# Designing a minibinder for carboxymuconolactone decarboxylase

The target is a bacterial carboxymuconolactone decarboxylase. Its binding site spans helices and loops from the beginning, middle and end of the chain, and mixes hydrophobic surface with polar and charged groups.

Target sequence: MPHINLPDLPGIVGLLVQYPHTAGPLNGLADALLRGPSSLTPGERETIAATVSSRNECGYCSGVHGAVADHLLHQEGKPAEHARTDPKMQALLSIAEKVRVDGRSVSGADIDLARTHGADDKAIHDTVLIAAAFSMFNRYVDGLATLTPPEPEMYAQHARTIAEGGYLRQP

The binder has 66 residues, forming two helices joined by a loop.

Starting sequence: MDLEEIYEYKRKEFQEKIAEKFDKYWEIYKKNNGDMSKEEYKKYFNEIMDQLFEIEYLLFRAEYLD

Modelled complex:
């Protein structure tokens, strides 16, 4: 049950439609970070956002950004396990986790490791700011006890009915 | 049915559900001192709903089609 009067829309979406004046800046920040100029690909940036959201236990945010990350990584020709197997991403995700908990804990050694694996200053900057921004989004969504996301299974039943026979996966 | 046909089917279904609820959402917005006209709010609301649909469709694809 949300703490304030909100439409029955999932997660941050109810807040965005209810409070346009803050929604604009929030969407603008997310767009700048996730789709703006970066030495990290959009899939890599969505991975950072999803990991931070998962660690903050924000289920809707984690699910959404995780799915977007998987989709984008696939389009980029990267494996789904890119975050687990790429040393640059591992170093950056370690930095993101420290920022999530306490930004002061990021050390020179953390930065050196990321640089050793090819992270430039822009990648480190974007990693840190995404971690902070998504922690803010997660706290906003959770702090107002926004609605549980709709069940994907309802959409799944329609999809299985339509896609029966493998039309979407035929070579 | 191909992916584009599935997308359009799901999009129409979503739009119909949202259209049925719009007046309720408008009343909630207005009650909380929303300052847009109903026409302005409907345009804004539909822009946000387009974003939500794309996310919902991606989740649907990821779980059941891909």
């Amino acid at each position: 049950m949300p703490h304030i009067n909100l439409p029955d829309l999932p997660g941050i979406v109810g807040l965005l439609v209810q409070y346009p004046h803050t929604a604009g800046p929030l969407n603008g920040l997310a767009d700048a970070l996730l789709r703006g100029p970066s030495s990290l690909t959009p899939g890599e940036r969505e991975t950072i956002a999803a990991t931070v959201s998962s660690r903050n236990e924000c289920g809707y945010c984690s699910g959404v950004h995780g799915a977007v990350a998987d989709h984008l990584l696939h389009q980029e020709g990267k494996p789904a396990e890119h975050a687990r197997t790429d040393p640059k991403m591992q170093a950056l995700l370690s930095i993101a986790e420290k920022v999530r908990v306490d930004g002061r804990s990021v050390s020179g050694a953390d930065i050196d490791l990321a640089r050793t694996h090819g992270a430039d200053d822009k990648a480190i900057h974007d990693t840190v700011l995404i971690a902070a921004a998504f922690s803010m989004f997660n706290r906003y969504v959770d702090g107002l006890a926004t609605l549980t996301p709709p069940e994907p299974e309802m959409y799944a039943q329609h999809a299985r009915t339509i896609a029966e026979g493998g039309y979407l996966r035929q070579p | 049915m191909d992916l584009e046909e599935i997308y359009e089917y799901k999009r129409k279904e979503f739009q119909e559900k949202i259209a049925e609820k719009f007046d309720k959402y408008w009343e909630i917005y207005k009650k909380n001192n929303g300052d847009m006209s109903k026409e302005e709010y409907k345009k804004y609301f539909n822009e946000i709903m387009d974003q939500l649909f794309e996310i919902e469709y991606l989740l649907f694809r990821a779980e059941y089609l891909d």

Every structure and every change in binding described here comes from computer modelling, not laboratory measurement. Each step makes substitutions in the current lead, the best binder so far, beginning with the starting design.

## Step 1: Y25F/I28V/E63Q

Does Y25F/I28V/E63Q help, hurt or make no difference?

Prediction: It hurts badly, and the starting design remains the lead.

In the lead, binder Y25 rests against target P7 and L9 and hydrogen-bonds to D8, while binder I28 covers target N5, L6 and P7. Phenylalanine lacks the hydroxyl for that bond, and valine is shorter than isoleucine. These losses may outweigh any relief from removing binder E63's negative charge near target E153, but the variant cannot be placed reliably, so the cause is uncertain.

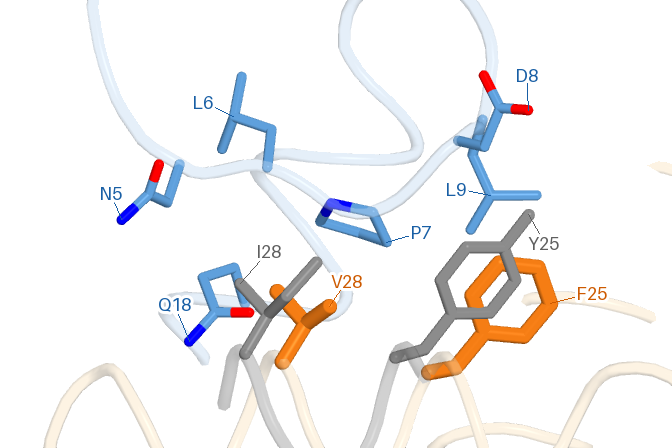
I28V and Y25F, with old side chains in gray and new ones in orange, beside target N5, L6, P7, D8 and L9 in blue. The close-ups each come from a single predicted structure, whose polar contacts are dashed; the text follows the consensus of the predictions, so the two can differ.

## Step 2: K21R/K24M/L58F

How does predicted affinity change with K21R/K24M/L58F?

Prediction: It falls, so the lead is unchanged.

Binder R21 preserves the salt bridge to target D8, which position 24 only grazes before and after. Binder F58 keeps leucine's contacts with target V68 and H71 and adds L72. However, the binder shifts, and its I28 loses target L6. The larger ring may force this movement, though its effect is not isolated.

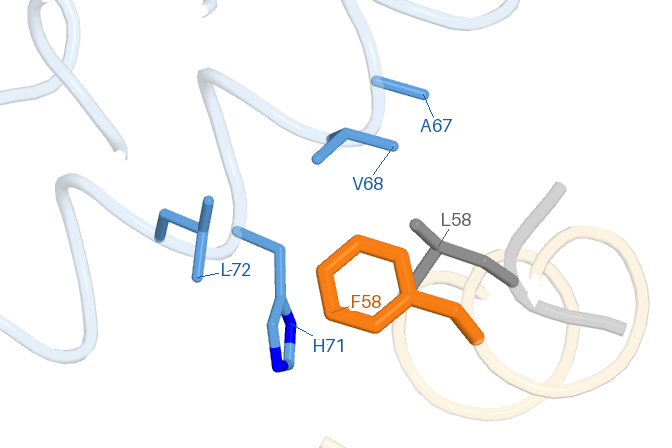
L58F beside target A67, V68, H71 and L72.

## Step 3: D2L/I6F/I28L

You need a binder at least as good as the current lead. Does D2L/I6F/I28L clear that bar?

Prediction: No, it falls short and is dropped.

Binder positions 2 and 6 have no lasting target contact in either design. Binder L28 retains isoleucine's partners and adds packing and a backbone hydrogen bond with target Q18. Nearby, binder N32 trades its bond to the target N5 backbone for one to Y19, and binder Y44 loses target V17. The new contacts apparently do not repay the cost.

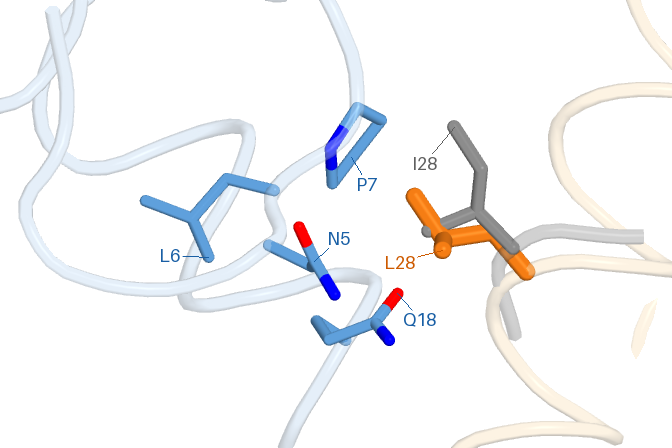
I28L among target N5, L6, P7 and Q18.

## Step 4: I28R/L58Q/Y64F

If I28R/L58Q/Y64F is the only difference from the current lead, does binding stay the same?

Prediction: No, modelled binding decreases sharply, and the lead stands.

Binder I28, against target N5 to P7, becomes charged, and binder L58, against target V68 and H71, becomes polar. Binder Y64 has no regular partner to lose. Giving up hydrophobic packing in separate regions is a plausible cause, but no dependable arrangement of the complex emerges to confirm it.

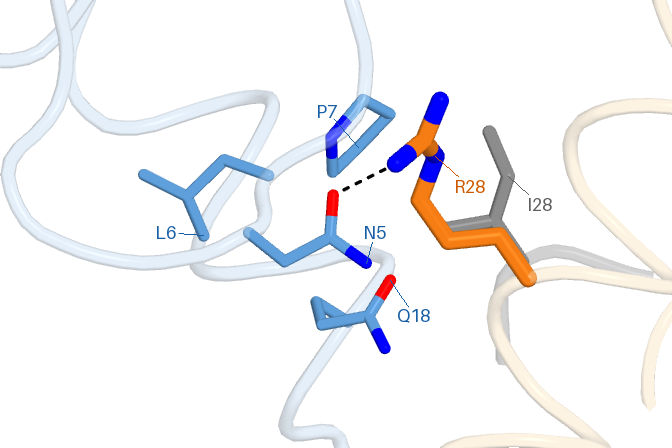
I28R with target N5, L6, P7 and Q18.

## Step 5: K31L/I48Y/L52V

What is your call on K31L/I48Y/L52V: keep, cut or indifferent?

Prediction: Cut; expected binding is far worse.

In the lead, binder I48 meets target V17 and binder L52 meets target P10 and V13, while binder K31 only brushes target N5. Tyrosine may crowd this hydrophobic patch while valine leaves it underfilled. The variant's position on the target is too uncertain to reveal its contacts.

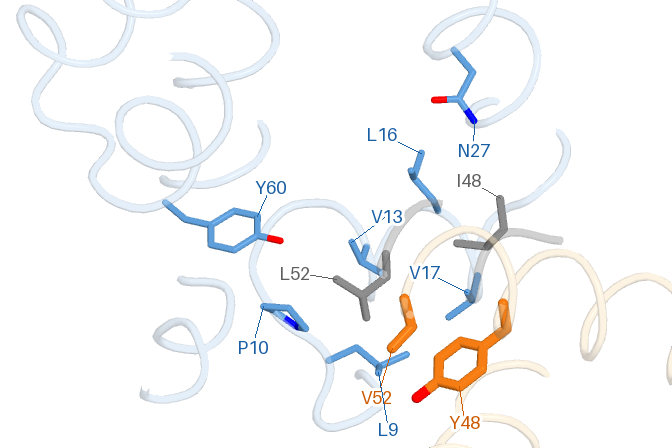
I48Y and L52V, laid onto the earlier design's pose, near target P10, V13, L16 and V17.

## Step 6: N32I/I55D/F60Y

Does N32I/I55D/F60Y leave binding better or worse than in the current lead?

Prediction: Worse, so none of these substitutions is kept.

Binder I32 loses asparagine's hydrogen bond to the target N5 backbone. As the binder moves, its position 55 leaves target V64 and, as aspartate, bonds with target H158 and T161. Binder Y60 only skims target Q157. Packing on target L9, V13 and V68 is also lost, suggesting that the new contacts are a poor exchange for hydrophobic ones.

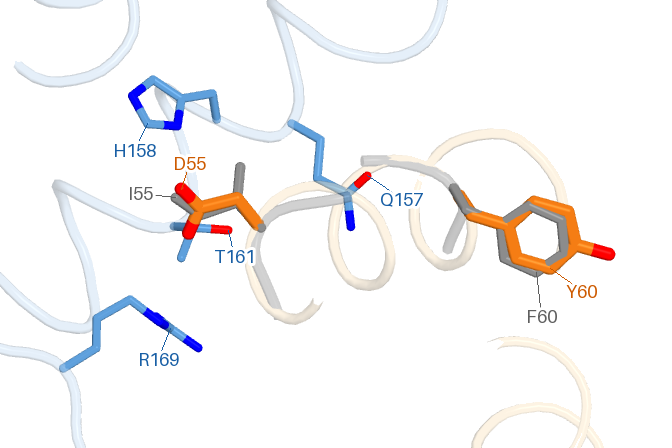
I55D and F60Y near target Q157, H158 and T161, with the old binder laid onto the new pose.

## Step 7: E56K/L59F/L65F

How would you rate E56K/L59F/L65F: helpful, harmful or neutral?

Prediction: Very harmful, leaving the lead as it is.

Binder F59 keeps leucine's contact with target V64 and extends to A67 and Q157, while the binder settles differently. Its positions 56 and 65 make no consistent contact before or after. The bulkier ring may disturb the fit, but the contacts do not explain so large a drop.

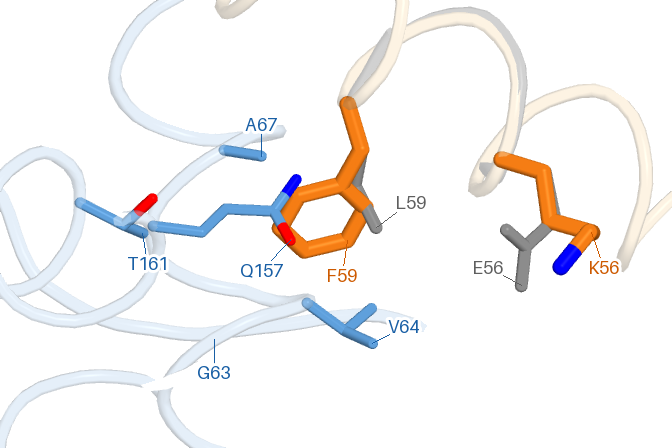
L59F and E56K with target V64, A67 and Q157, the old binder laid onto the new pose.

## Step 8: F60I

What happens to predicted affinity with F60I?

Prediction: It falls steeply, so F60 stays.

Neither side chain at binder position 60 touches the target consistently, so the contacts offer no explanation. Still, this lone substitution shows that the position matters. The ring may support the binder's own fold, or isoleucine, which branches close to the backbone, may suit this helix less well.

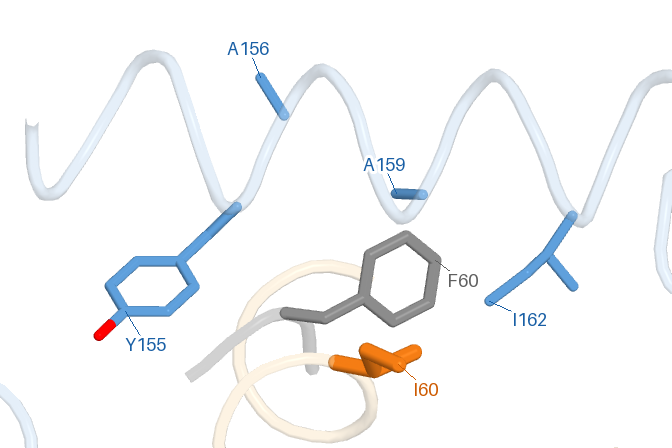
F60I with target Y155, A156, A159 and I162.

## Step 9: L3E/K10M/Y44H

Is L3E/K10M/Y44H at least as good as the current lead?

Prediction: Yes, it surpasses it and becomes the new lead.

Binder M10 lies against target Y155 and H158, where lysine has no stable contact; methionine's flexible, nonpolar chain suits such rings. Binder H44 gives up tyrosine's packing on target L16 but hydrogen-bonds to the backbone of V17 as well as L16. Binder position 3 stays out of contact.

Elsewhere, binder F14 gains target M154, binder Y41 moves its hydrogen bond to target Q18, and Y41 replaces binder F45 in packing against target V17. Either M10 or H44 could explain the gain, but neither is tested alone.

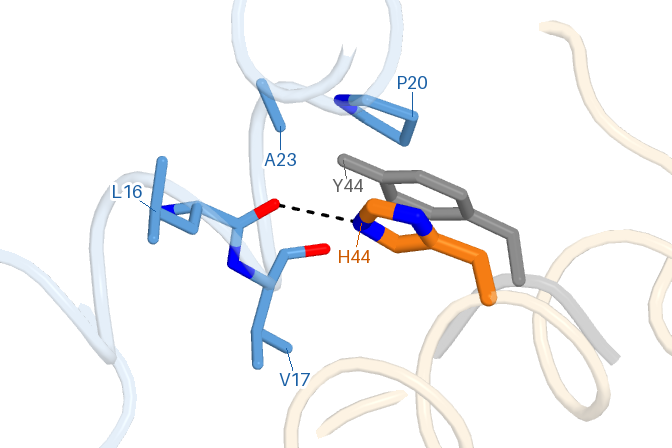
Y44H beside target L16, V17, P20 and A23.

## Step 10: E63K

With E63K as the only difference from the current lead, does binding remain the same?

Prediction: No, computed binding increases, and E63K is carried forward.

Binder E63 has no regular partner in the preceding design, whereas K63 lies against target E151 and forms a salt bridge. A positive charge facing this acidic loop residue is the likely benefit. Binder E56 also gains a hydrogen bond to target Y155, while binder F14 loses target M154.

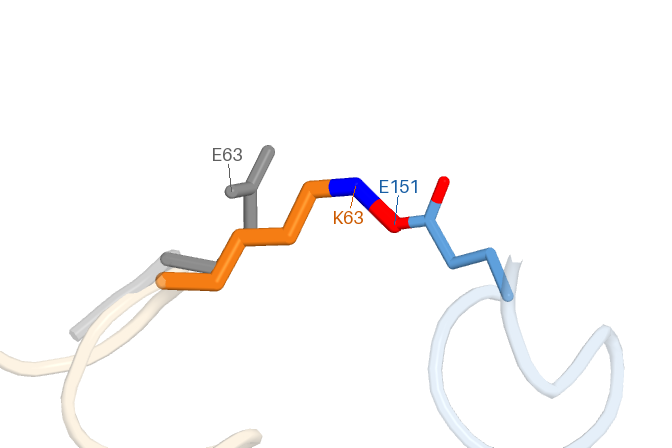
E63K beside target E151.

## Step 11: F14A

Would you keep F14A, cut it or call it indifferent?

Prediction: Cut it; modelled binding worsens.

Binder F14 has no persistent target contact in the lead, and A14 only grazes target M154. Further along the helix, binder Y25 loses its packing on target D8. The effect may be indirect, with the large ring helping to hold the binder's helices in place.

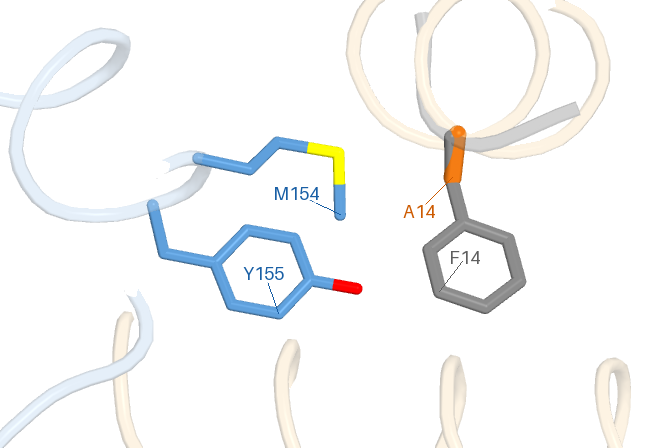
F14A near target M154 and Y155.

## Step 12: Y41R/F45P/L59F

Does the Y41R/F45P/L59F variant bind better or worse than the current lead?

Prediction: Much worse, and it is discarded.

In the lead, binder Y41 covers target V17 and hydrogen-bonds to Q18, while binder F45 and L59 make only glancing contacts. Arginine removes that aromatic ring, and proline tends to break helices. Either could explain why the variant finds no well-defined position on the target.

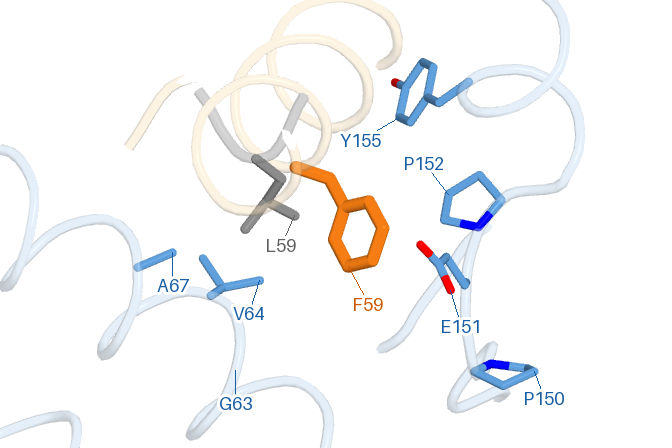
L59F, laid onto the earlier design's pose, near target G63, V64 and A67.

## Step 13: Y29R/M36V/Y64I

Does Y29R/M36V/Y64I help, hurt or prove neutral?

Prediction: It hurts greatly and is not carried forward.

Binder R29 retains target Q18 and P20 and adds a hydrogen bond to the Q18 backbone. The shorter binder V36 loses target P20, and binder position 64 moves from target A159 to Y155. The binder is displaced, its M1 and I6 losing target I162 and its Y41 losing the bond to target Q18. These scattered losses probably outweigh the added bond.

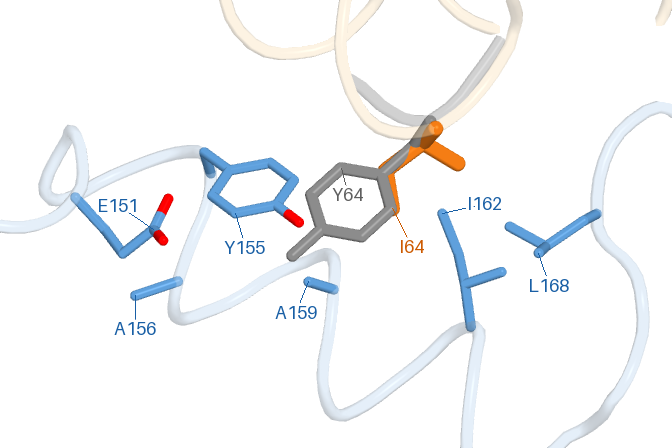
Y64I with target Y155, A159 and I162.

## Step 14: K17E/I48V/E56M

How does predicted affinity respond to K17E/I48V/E56M?

Prediction: It falls, and the current lead is retained.

Binder E17 makes fuller contact with target M154, and binder V48 still reaches target L16 and V17. Binder M56 lies against target P152 and Y155 but lacks glutamate's hydrogen bond to Y155. Binder H44 also loses its bond to the target V17 backbone, and binder Y9 loses target H158. The missing hydrogen bonds may matter more than the extra packing.

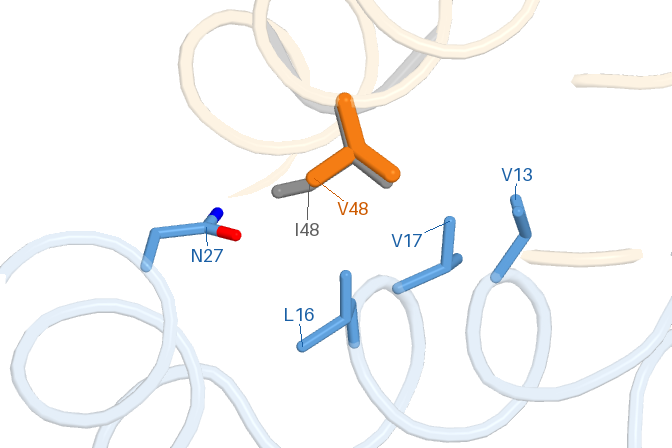
I48V beside target V13, L16, V17 and N27.

## Step 15: L58M

The bar is binding at least as good as the current lead's. Does L58M meet it?

Prediction: Yes, it roughly matches the lead, but does not replace it.

Binder M58 keeps leucine's contacts with target V68 and H71 and gives up A67. Methionine is similarly sized and nonpolar, which probably lets it do much the same job.

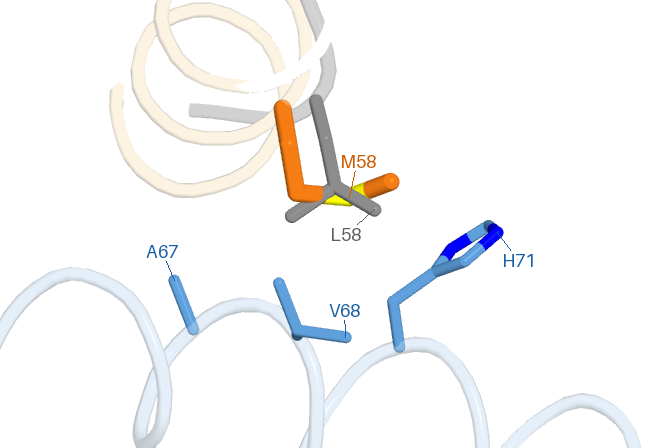
L58M beside target A67, V68 and H71.

## Step 16: M10W/Y41E/I55W

If only M10W/Y41E/I55W separates a variant from the current lead, is binding unchanged?

Prediction: No, expected binding drops a long way, and the lead holds.

The lead sets binder M10 against target Y155, binder Y41 against target V17 and Q18, and binder I55 against target V64. The tryptophans may be too large for these spaces, and glutamate is a poor partner for valine. Without a trustworthy model of the complex, these explanations remain tentative.

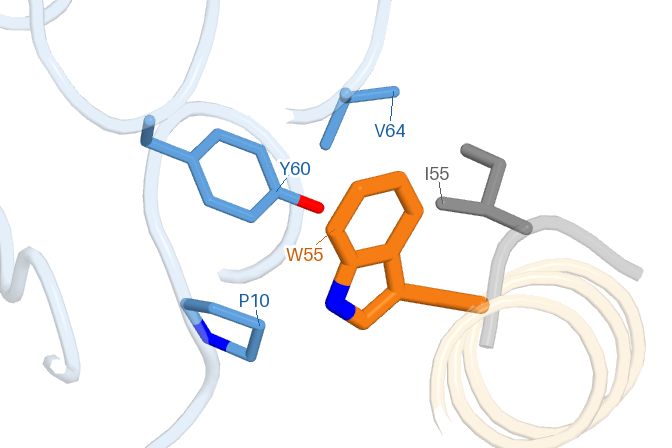
I55W, laid onto the earlier design's pose, near target P10, Y60 and V64.

## Step 17: Y9S/I28A/M36D

Keep, cut or indifferent: where does Y9S/I28A/M36D belong?

Prediction: Cut; computed binding weakens.

Binder S9 replaces ring packing on target H158 with a hydrogen bond. Binder A28 loses target N5 and scarcely reaches Q18, and binder D36 loses target P20. Target D8 also loses its salt bridge with binder K24 and its packing with binder Y25. Each substitution shrinks a side chain, so reduced packing is a likely cause.

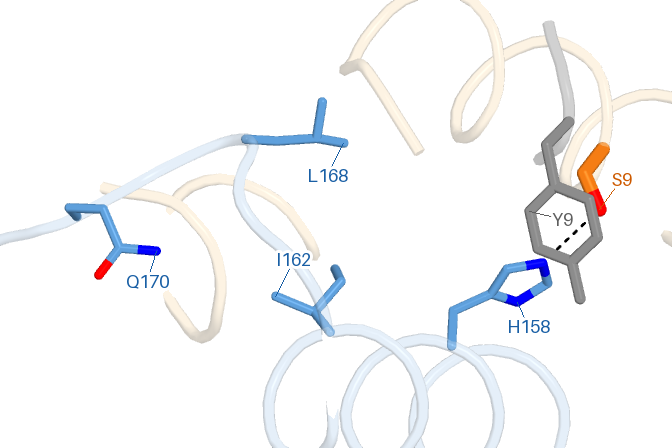
Y9S with target H158, I162, L168 and Q170.

## The final design: L3E/K10M/Y44H/E63K

The best design comes from step 10 and is predicted to bind far better than the start.

Final sequence: MDEEEIYEYMRKEFQEKIAEKFDKYWEIYKKNNGDMSKEEYKKHFNEIMDQLFEIEYLLFRAKYLD

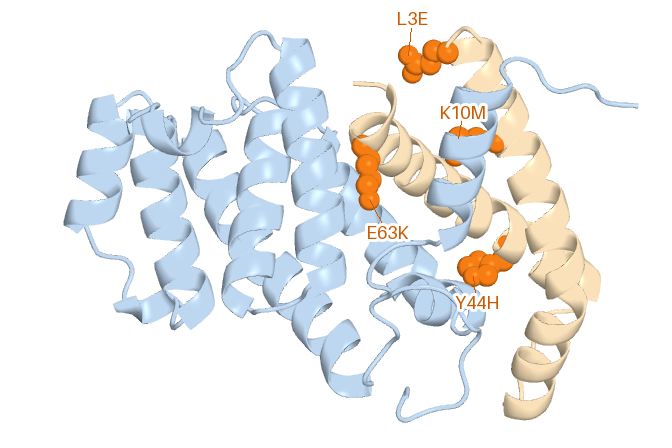
The whole final complex, with the target pale blue, the binder pale orange and side chains that differ from the start as orange spheres.

## What this target wants from a binder

The predictions favor medium-sized hydrophobic side chains along the binder's second helix: I48 on target L16 and V17, L52 on target P10 and V13, I55 on target V64, and leucine or methionine at 58 on target V68 and H71. Binder Y25, I28, Y29, M36 and Y41 cover the target's N-terminal stretch, while binder M10, F60 and Y64 meet its helix around Y155 and A159.

Around this packing, the predictions favor well-matched polar groups: binder lysines 21 and 24 at target D8, binder H44 at the target L16 and V17 backbone, and binder E56 at target Y155. Single substitutions give the clearest evidence, supporting lysine at binder position 63, opposite target E151, and phenylalanine at binder positions 14 and 60, even where those rings show no consistent target contact.

The combined substitutions argue, less precisely, against shrinking the packing residues, making them charged or much bulkier, and placing proline within a helix. They also warn against gaining a contact at the price of moving the binder, since every variant that settles in a shifted position is predicted to bind worse.